Mutating an antibody Fv against a HicA family toxin

The target was a HicA family toxin of a type II toxin-antitoxin system from Micrococcales: MKEAKRGEVEKFLREQGYSVASDKGDHTKWSKPGARSIPLPRHNRISPGVLRSIEKVIGHLPEEWK

The starting binder was an antibody Fv, numbered sequentially along each chain: VH: QVQLVQSGAEVKKPGSSVKVSCKASGGTFDMITISWVRQAPGQGLEWMGWIVTNGVFKNYAQKFQGRVIITADESSNTAYMELNSLKSEDTAVYYCAKITYFSDSGSRYSGTSAVGIWGQGTMVTVSS VL: DIVLTQTPLSLPVSLGDQASISCRSSQSLLDDDGNNYLHWYLQKPGQSPKLLIYKASNRASGVPDRFSGSGSGTDFTLKISRVEAEDLGVYFCSQILSIDDITFGAGTKLELK

Predicted structure:
Amino acid sequence: MKEAKRGEVEKFLREQGYSVASDKGDHTKWSKPGARSIPLPRHNRISPGVLRSIEKVIGHLPEEWK
Amino acid sequence: QVQLVQSGAEVKKPGSSVKVSCKASGGTFDMITISWVRQAPGQGLEWMGWIVTNGVFKNYAQKFQGRVIITADESSNTAYMELNSLKSEDTAVYYCAKITYFSDSGSRYSGTSAVGIWGQGTMVTVSS
Amino acid sequence: DIVLTQTPLSLPVSLGDQASISCRSSQSLLDDDGNNYLHWYLQKPGQSPKLLIYKASNRASGVPDRFSGSGSGTDFTLKISRVEAEDLGVYFCSQILSIDDITFGAGTKLELK
Repeated sequence: MKEAKRGEVEKFLREQGYSVASDKGDHTKWSKPGARSIPLPRHNRISPGVLRSIEKVIGHLPEEWK
Repeated sequence: QVQLVQSGAEVKKPGSSVKVSCKASGGTFDMITISWVRQAPGQGLEWMGWIVTNGVFKNYAQKFQGRVIITADESSNTAYMELNSLKSEDTAVYYCAKITYFSDSGSRYSGTSAVGIWGQGTMVTVSS
Repeated sequence: DIVLTQTPLSLPVSLGDQASISCRSSQSLLDDDGNNYLHWYLQKPGQSPKLLIYKASNRASGVPDRFSGSGSGTDFTLKISRVEAEDLGVYFCSQILSIDDITFGAGTKLELK
């Protein structure tokens, strides 16, 4: 698992039907009806650990992050 | 603001396990990230892993994979760190700390996430 | 792993002195957003660490203006313009390019001569 840029992860989340439910505090909270919310760190790089956790919620990731 | 209160000191034998608790109180507890860091006596700081308090988002430092288990209980606002197969070299103060967003004045996009709020520490002594 | 090397490891001072602490990183901490992901902490005796400076040069809330951070890329400096008794303790630099790979310098003990 590679790391990814926050903007790339945000683009992927939008493509999967997520939207920002909260953009304050320590995370940007991404939500989709019927799905577990995704806490995206307010950080330029999104770590492999966060990406693996997103994959557990969504079921897949872009191949270039693997 | 969020405060982190840890469980008390423990004395353990080699080969056993320890589980340290970290209760968050005050402020908003929704989806905060708790990092675990240890400090051996007279030594520097060593990151062990992190968890988001929803229990699903977590990761471990490579050095501790296979020995550390980090969990969270949303109902009690408590994170836990369990270290197995203890050795004398695991004698340290174990800290929980909140990953906190720090913004530059006047801009919500020019900040960073850093280790900000620390618990008081839990001394774990491993001796035969 | 990104290694942070602090110098000096011990810094004896008199109250009122200027103090300067160096942190060198094995890799650049300047990311493509123009930020340096290097932070400074103070750990007073018997206490947990507290954040002083984030992103190389920004003072955390409540930190006096006698503390300043500078540097970019691999070389960073923390300065204290006039050391007070409450400033004594161990100073750590830390890098967080990613929350999965947090590393710390070995520390610099600021102590009275």

The heavy chain covered the target's strand residues H27, K29, I38 and P39 and the helix carrying V50, S53 and I54. The light chain mainly met the target loop around H43, N44 and R45. All structures and binding outcomes described here were computed, not measured.

The first step was heavy M31F/T33S in CDR-H1. M31 had rested against target K29 and P39, and both its backbone and T33 had hydrogen-bonded to target H27. The pair came out ahead in the prediction and became the current lead. F31 lay against H27, K29 and P39, while S33 only grazed H27. Heavy D30 traded its salt bridge with K29 for packing there and a hydrogen bond to target S22. A broader side chain beside a smaller one may have fitted better, but neither mutation was tested alone.

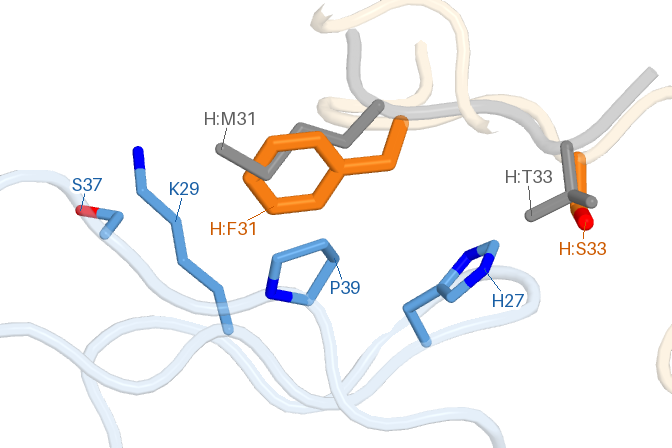
Heavy M31F/T33S near target H27, K29 and P39, with old side chains gray, new ones orange and target residues blue. In every panel, a dashed line is a polar contact in that particular model; the text counts only contacts that most of the models share.

Heavy F57Y/S113R followed. F57, in CDR-H2, had nestled among target I38, P39, V50, S53 and I54, and S113, in CDR-H3, had hydrogen-bonded to the backbone of target R42. The calculation strongly disfavored the pair. Y57 bonded to the P39 backbone but left I38, R113 engaged H43 instead of R42, and heavy W50 and N59 lost contact with target G49. Either a hydroxyl in a largely nonpolar pocket or an arginine beside a basic loop could have been responsible.

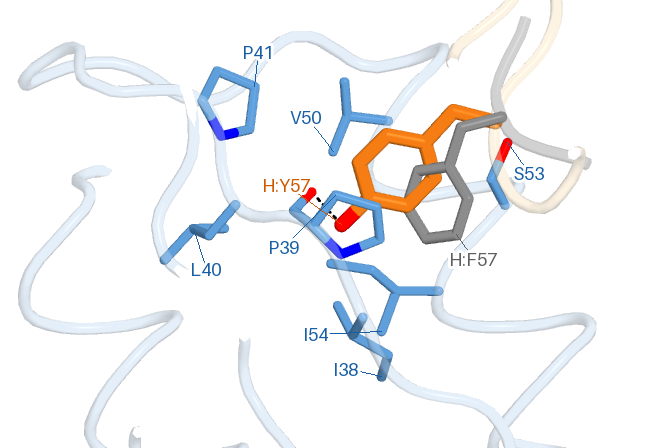
Heavy F57Y among target I38, P39, V50, S53 and I54.

Heavy F29W enlarged a CDR-H1 residue that had leaned on target G25. The prediction hardly moved, and the lead was kept. W29 made no lasting target contact, suggesting that the original one mattered little.

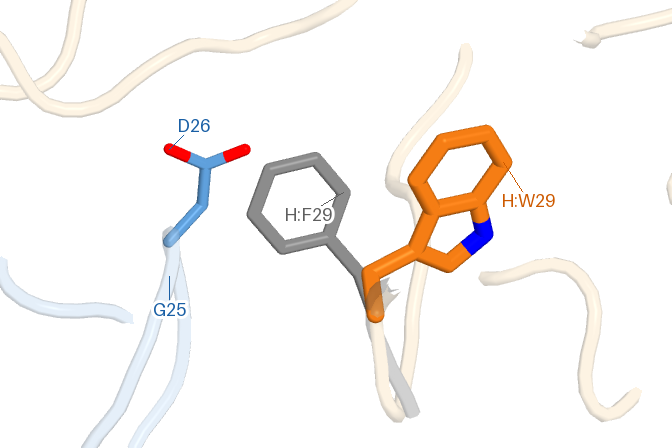
Heavy F29W near target G25 and D26.

Heavy S113T returned to the serine bonded to the R42 backbone. It performed on a par with the lead in silico and was not adopted. Threonine kept a hydrogen bond to that backbone and touched target H43, so an extra methyl group seemed tolerable.

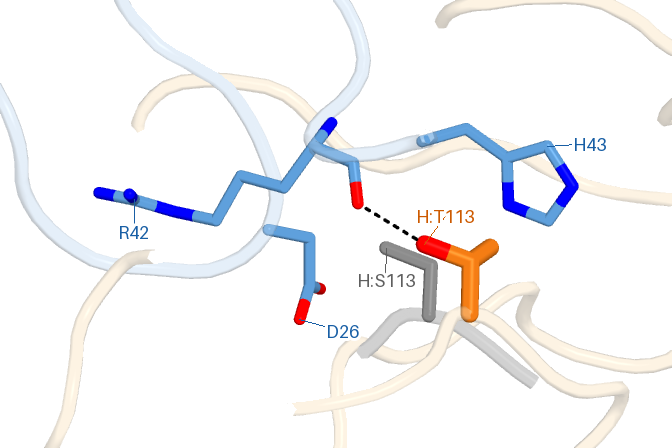
Heavy S113T beside target D26, R42 and H43.

The next step combined heavy F31M with light I99L. F31 had covered target H27, K29 and P39, whereas I99, in CDR-L3, had only brushed P41, H43, S47 and V50. The calculation preferred neither design, so the lead stayed. M31 regained its original contacts, and L99 settled against P41 and H43. This hinted that S33 had contributed to the earlier gain, although the light-chain mutation clouded the comparison.

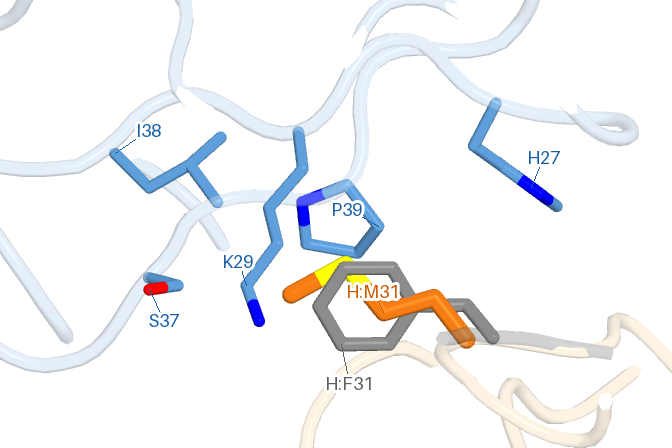
Heavy F31M beside target H27, K29 and P39.

Heavy F31L then removed the ring from the same three target residues on its own. Predicted binding was essentially unchanged, and F31 was retained. Leucine packed on P39 and made a backbone hydrogen bond to H27, so aromaticity appeared dispensable here.

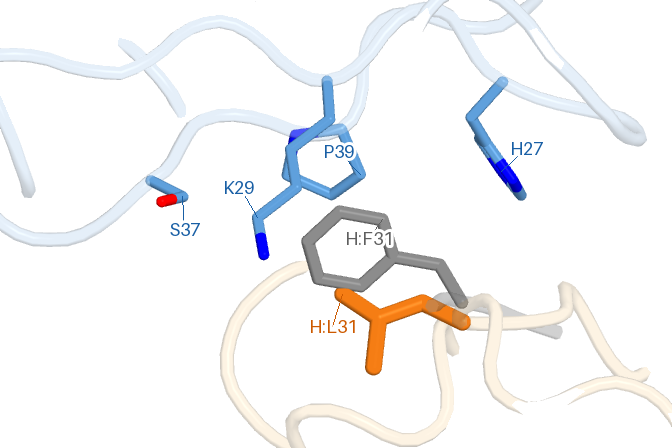
Heavy F31L near target H27, K29 and P39.

Light I96L altered a CDR-L3 residue whose backbone had hydrogen-bonded to target H43. It came out level and was set aside. The bond persisted, as is reasonable for a contact that does not involve the side chain.

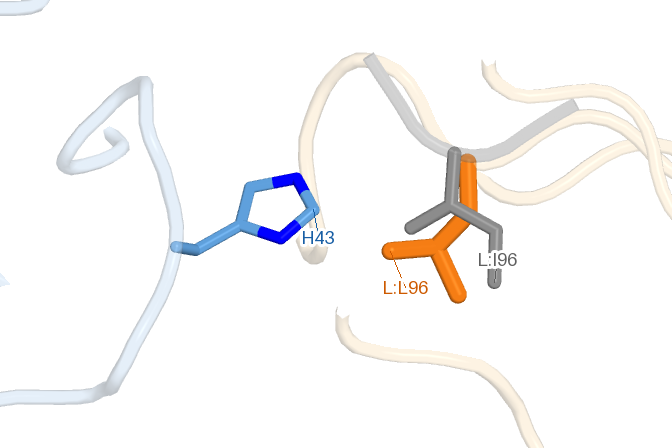
Light I96L next to target H43.

Heavy F31Y added a hydroxyl to the ring lying on target H27, K29 and P39. The calculation saw no real difference, leaving the lead in place. Tyrosine kept the same partners, and its hydroxyl apparently found no useful role.

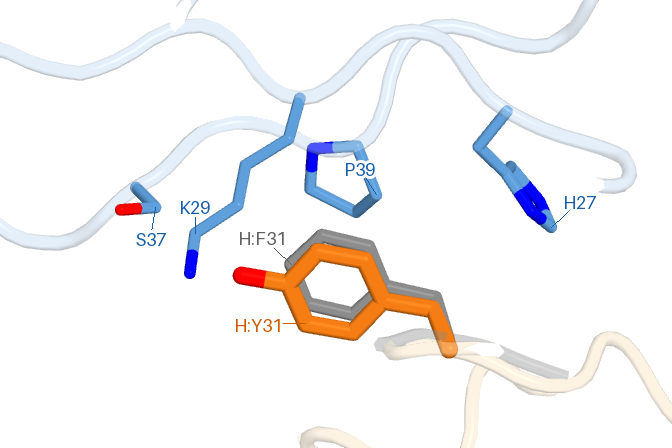
Heavy F31Y against target H27, K29 and P39.

In CDR-H2, heavy K58R replaced a lysine that had scarcely reached target G49 and S53. The variant was expected to bind about as well and was not kept. Arginine remained equally peripheral, which probably explains why exchanging one positive charge for another did so little.

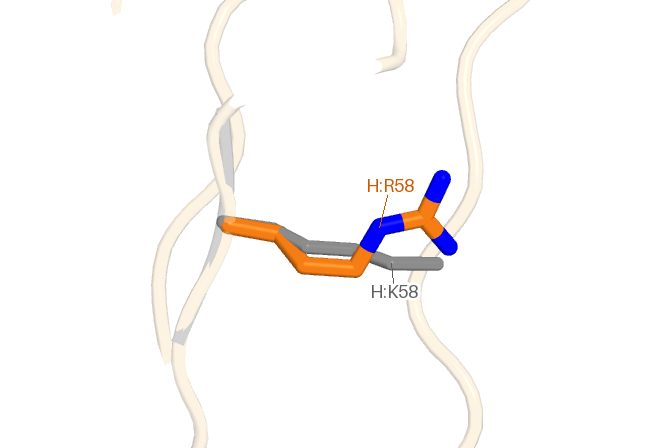
Heavy K58R, with no target residue close enough to draw.

Heavy F29L shrank the residue resting on target G25. It tied with the lead in the prediction and was dropped. Like tryptophan, leucine held no steady contact. Neighboring heavy D30 also let go of target S22 and K29 without evident cost.

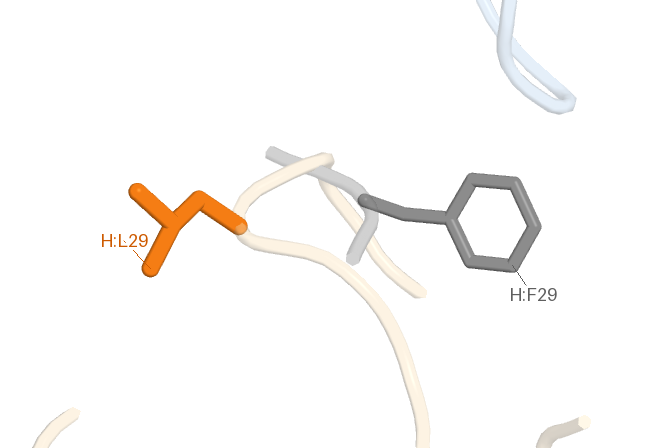
Heavy F29L, with the old binder laid onto the new pose and no target residue close enough to draw.

Light I99P revisited the isoleucine that had skimmed target P41, H43, S47 and V50. The computed outcome was neutral, and the lead stood. Proline packed on H43 and S47, and light S98 gained a hydrogen bond to target E3. These additions evidently brought no net benefit.

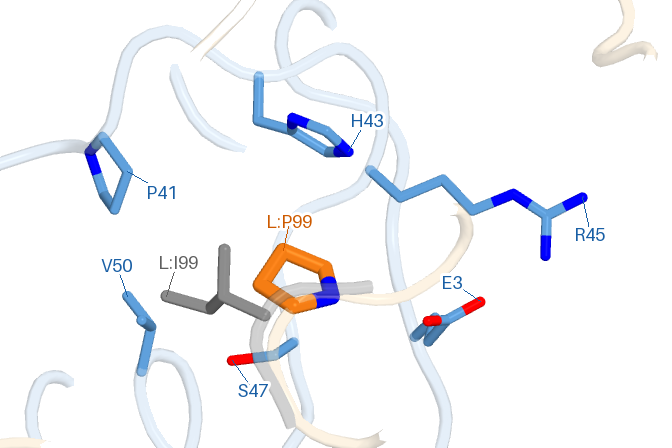
Light I99P near target E3, P41, H43 and S47.

Heavy F29P again replaced the ring beside target G25. This too was neither favored nor disfavored, and F29 remained. Proline had no persistent contact, and three very different replacements now suggested that the position contributed little.

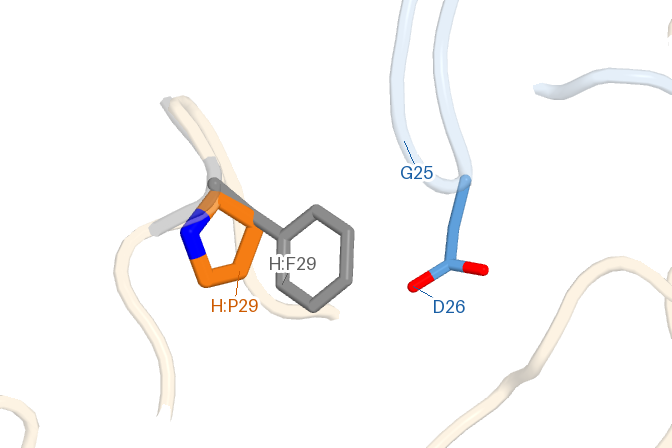
Heavy F29P near target G25 and D26.

Light D31Y changed a CDR-L1 aspartate that had formed salt bridges with target K5 and R45 and a hydrogen bond with N44. It outperformed the current lead by a wide margin in silico and replaced it. Y31 hydrogen-bonded to target E3 and lay against R45. Light D32 lost its bonds to K5 and N44, while heavy D30, N54 and Y101 gained packing on target K24, P39 and P41, respectively. Tyrosine can both cover an arginine and donate a hydrogen bond to a carboxylate, which may have suited this mixed-charge patch better than another acid. The distant changes suggested that the pose had also shifted.

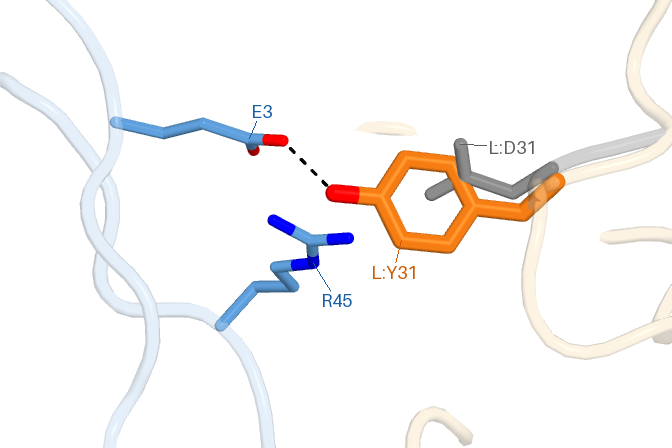
Light D31Y beside target E3 and R45, with the old binder laid onto the new pose.

Heavy F57W/G111R was built on this new lead. F57 had occupied the pocket between target I38, P39 and the helix, and the backbone of G111, in CDR-H3, had bonded to target H43. The variant was expected to be a much weaker binder and was discarded. W57 additionally reached V57, and R111 formed a salt bridge with E3 and a backbone bond to N44, but sat close to the like charge of R45. Heavy S33 and K58 lost hydrogen bonds to target H27 and S53. Crowding by the larger ring, charge repulsion or both may have outweighed the gains.

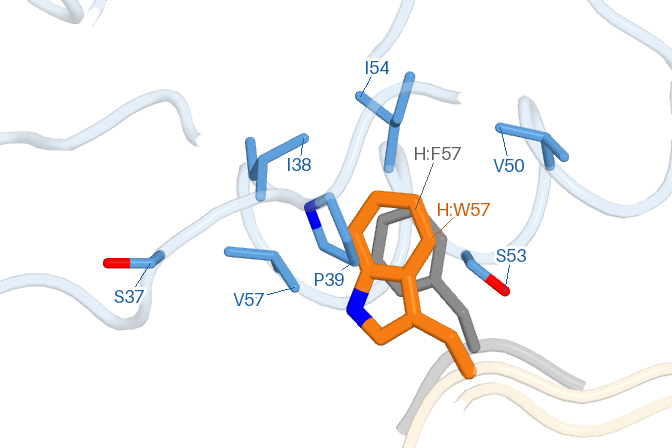
Heavy F57W among target I38, P39, V50, I54 and V57.

Heavy G111S changed only the glycine bonded to target H43. The calculation favored it, and it became the current lead. S111 lost that bond and only lightly touched H43, N44 and R45, so the contacts did not explain the gain. Serine may have restrained the flexible loop without the bulk or charge of arginine.

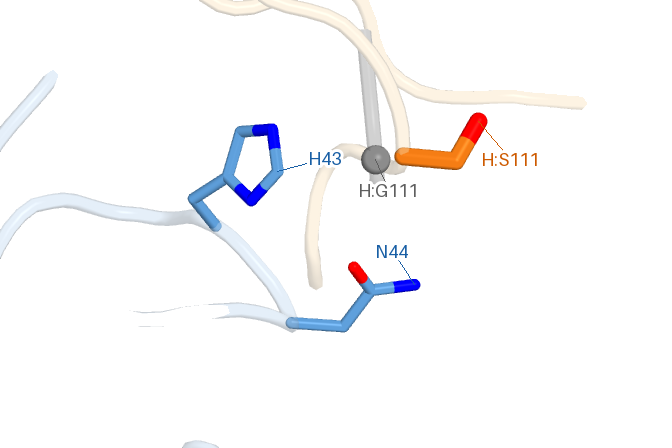
Heavy G111S near target H43 and N44.

Heavy I99Y enlarged a CDR-H3 residue that had made only glancing contact with target D26. It came out behind in the prediction and was rejected. Y99 was no more engaged, but heavy Y109 lost its hydrogen bond to target E10, while heavy D30, Y109 and S113 gained polar contacts with K24, N44 and H43, respectively. The bulkier residue may have acted indirectly by rearranging the loop.

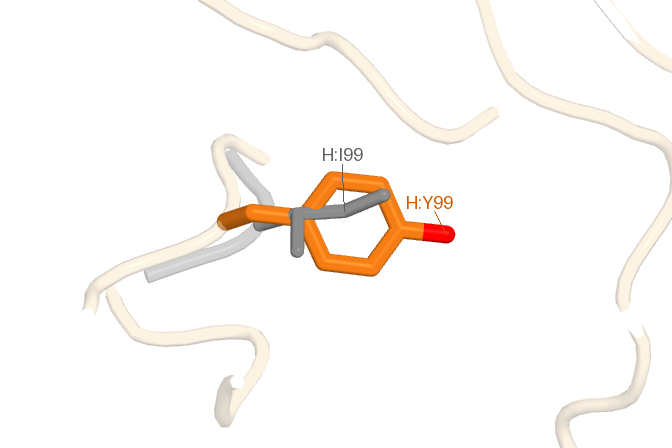
Heavy I99Y, with no target residue close enough to draw.

The best design carried heavy M31F/T33S/G111S and light D31Y, and was predicted, with a confidently modelled interface, to bind far better than the start: VH: QVQLVQSGAEVKKPGSSVKVSCKASGGTFDFISISWVRQAPGQGLEWMGWIVTNGVFKNYAQKFQGRVIITADESSNTAYMELNSLKSEDTAVYYCAKITYFSDSGSRYSSTSAVGIWGQGTMVTVSS VL: DIVLTQTPLSLPVSLGDQASISCRSSQSLLYDDGNNYLHWYLQKPGQSPKLLIYKASNRASGVPDRFSGSGSGTDFTLKISRVEAEDLGVYFCSQILSIDDITFGAGTKLELK

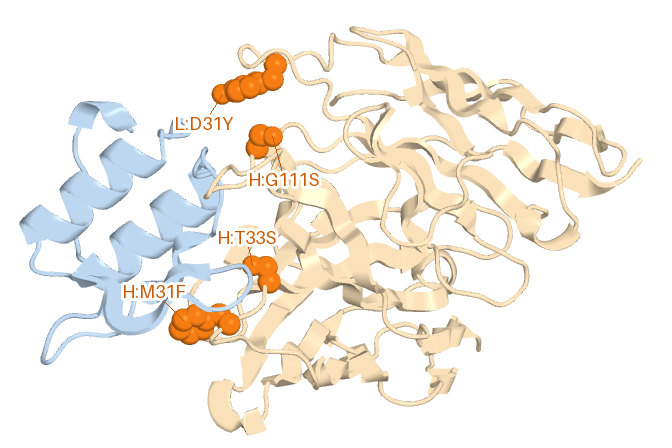
The final complex, with the target pale blue, the binder pale orange and side chains differing from the start as orange spheres.

Against this target, the predictions favored nonpolar cover around P39 and the neighboring helix, supplied by heavy W50, V52 and F57. Heavy 31 accepted several hydrophobic or aromatic side chains, with serine at heavy 33 bonding to target H27. Heavy K98 and R108 paired with target D26 and D23, while heavy Y101, Y109 and S110 held the stretch from P41 to N44. The clearest single preferences were tyrosine over aspartate at light 31, facing target E3 and R45, and serine over glycine at heavy 111. Heavy 29 and the conservative swaps offered little. The calculations argued against tyrosine at heavy 99, and against enlarging heavy F57 together with placing arginine at heavy 111 or 113, although those paired mutations left the individual blame unresolved.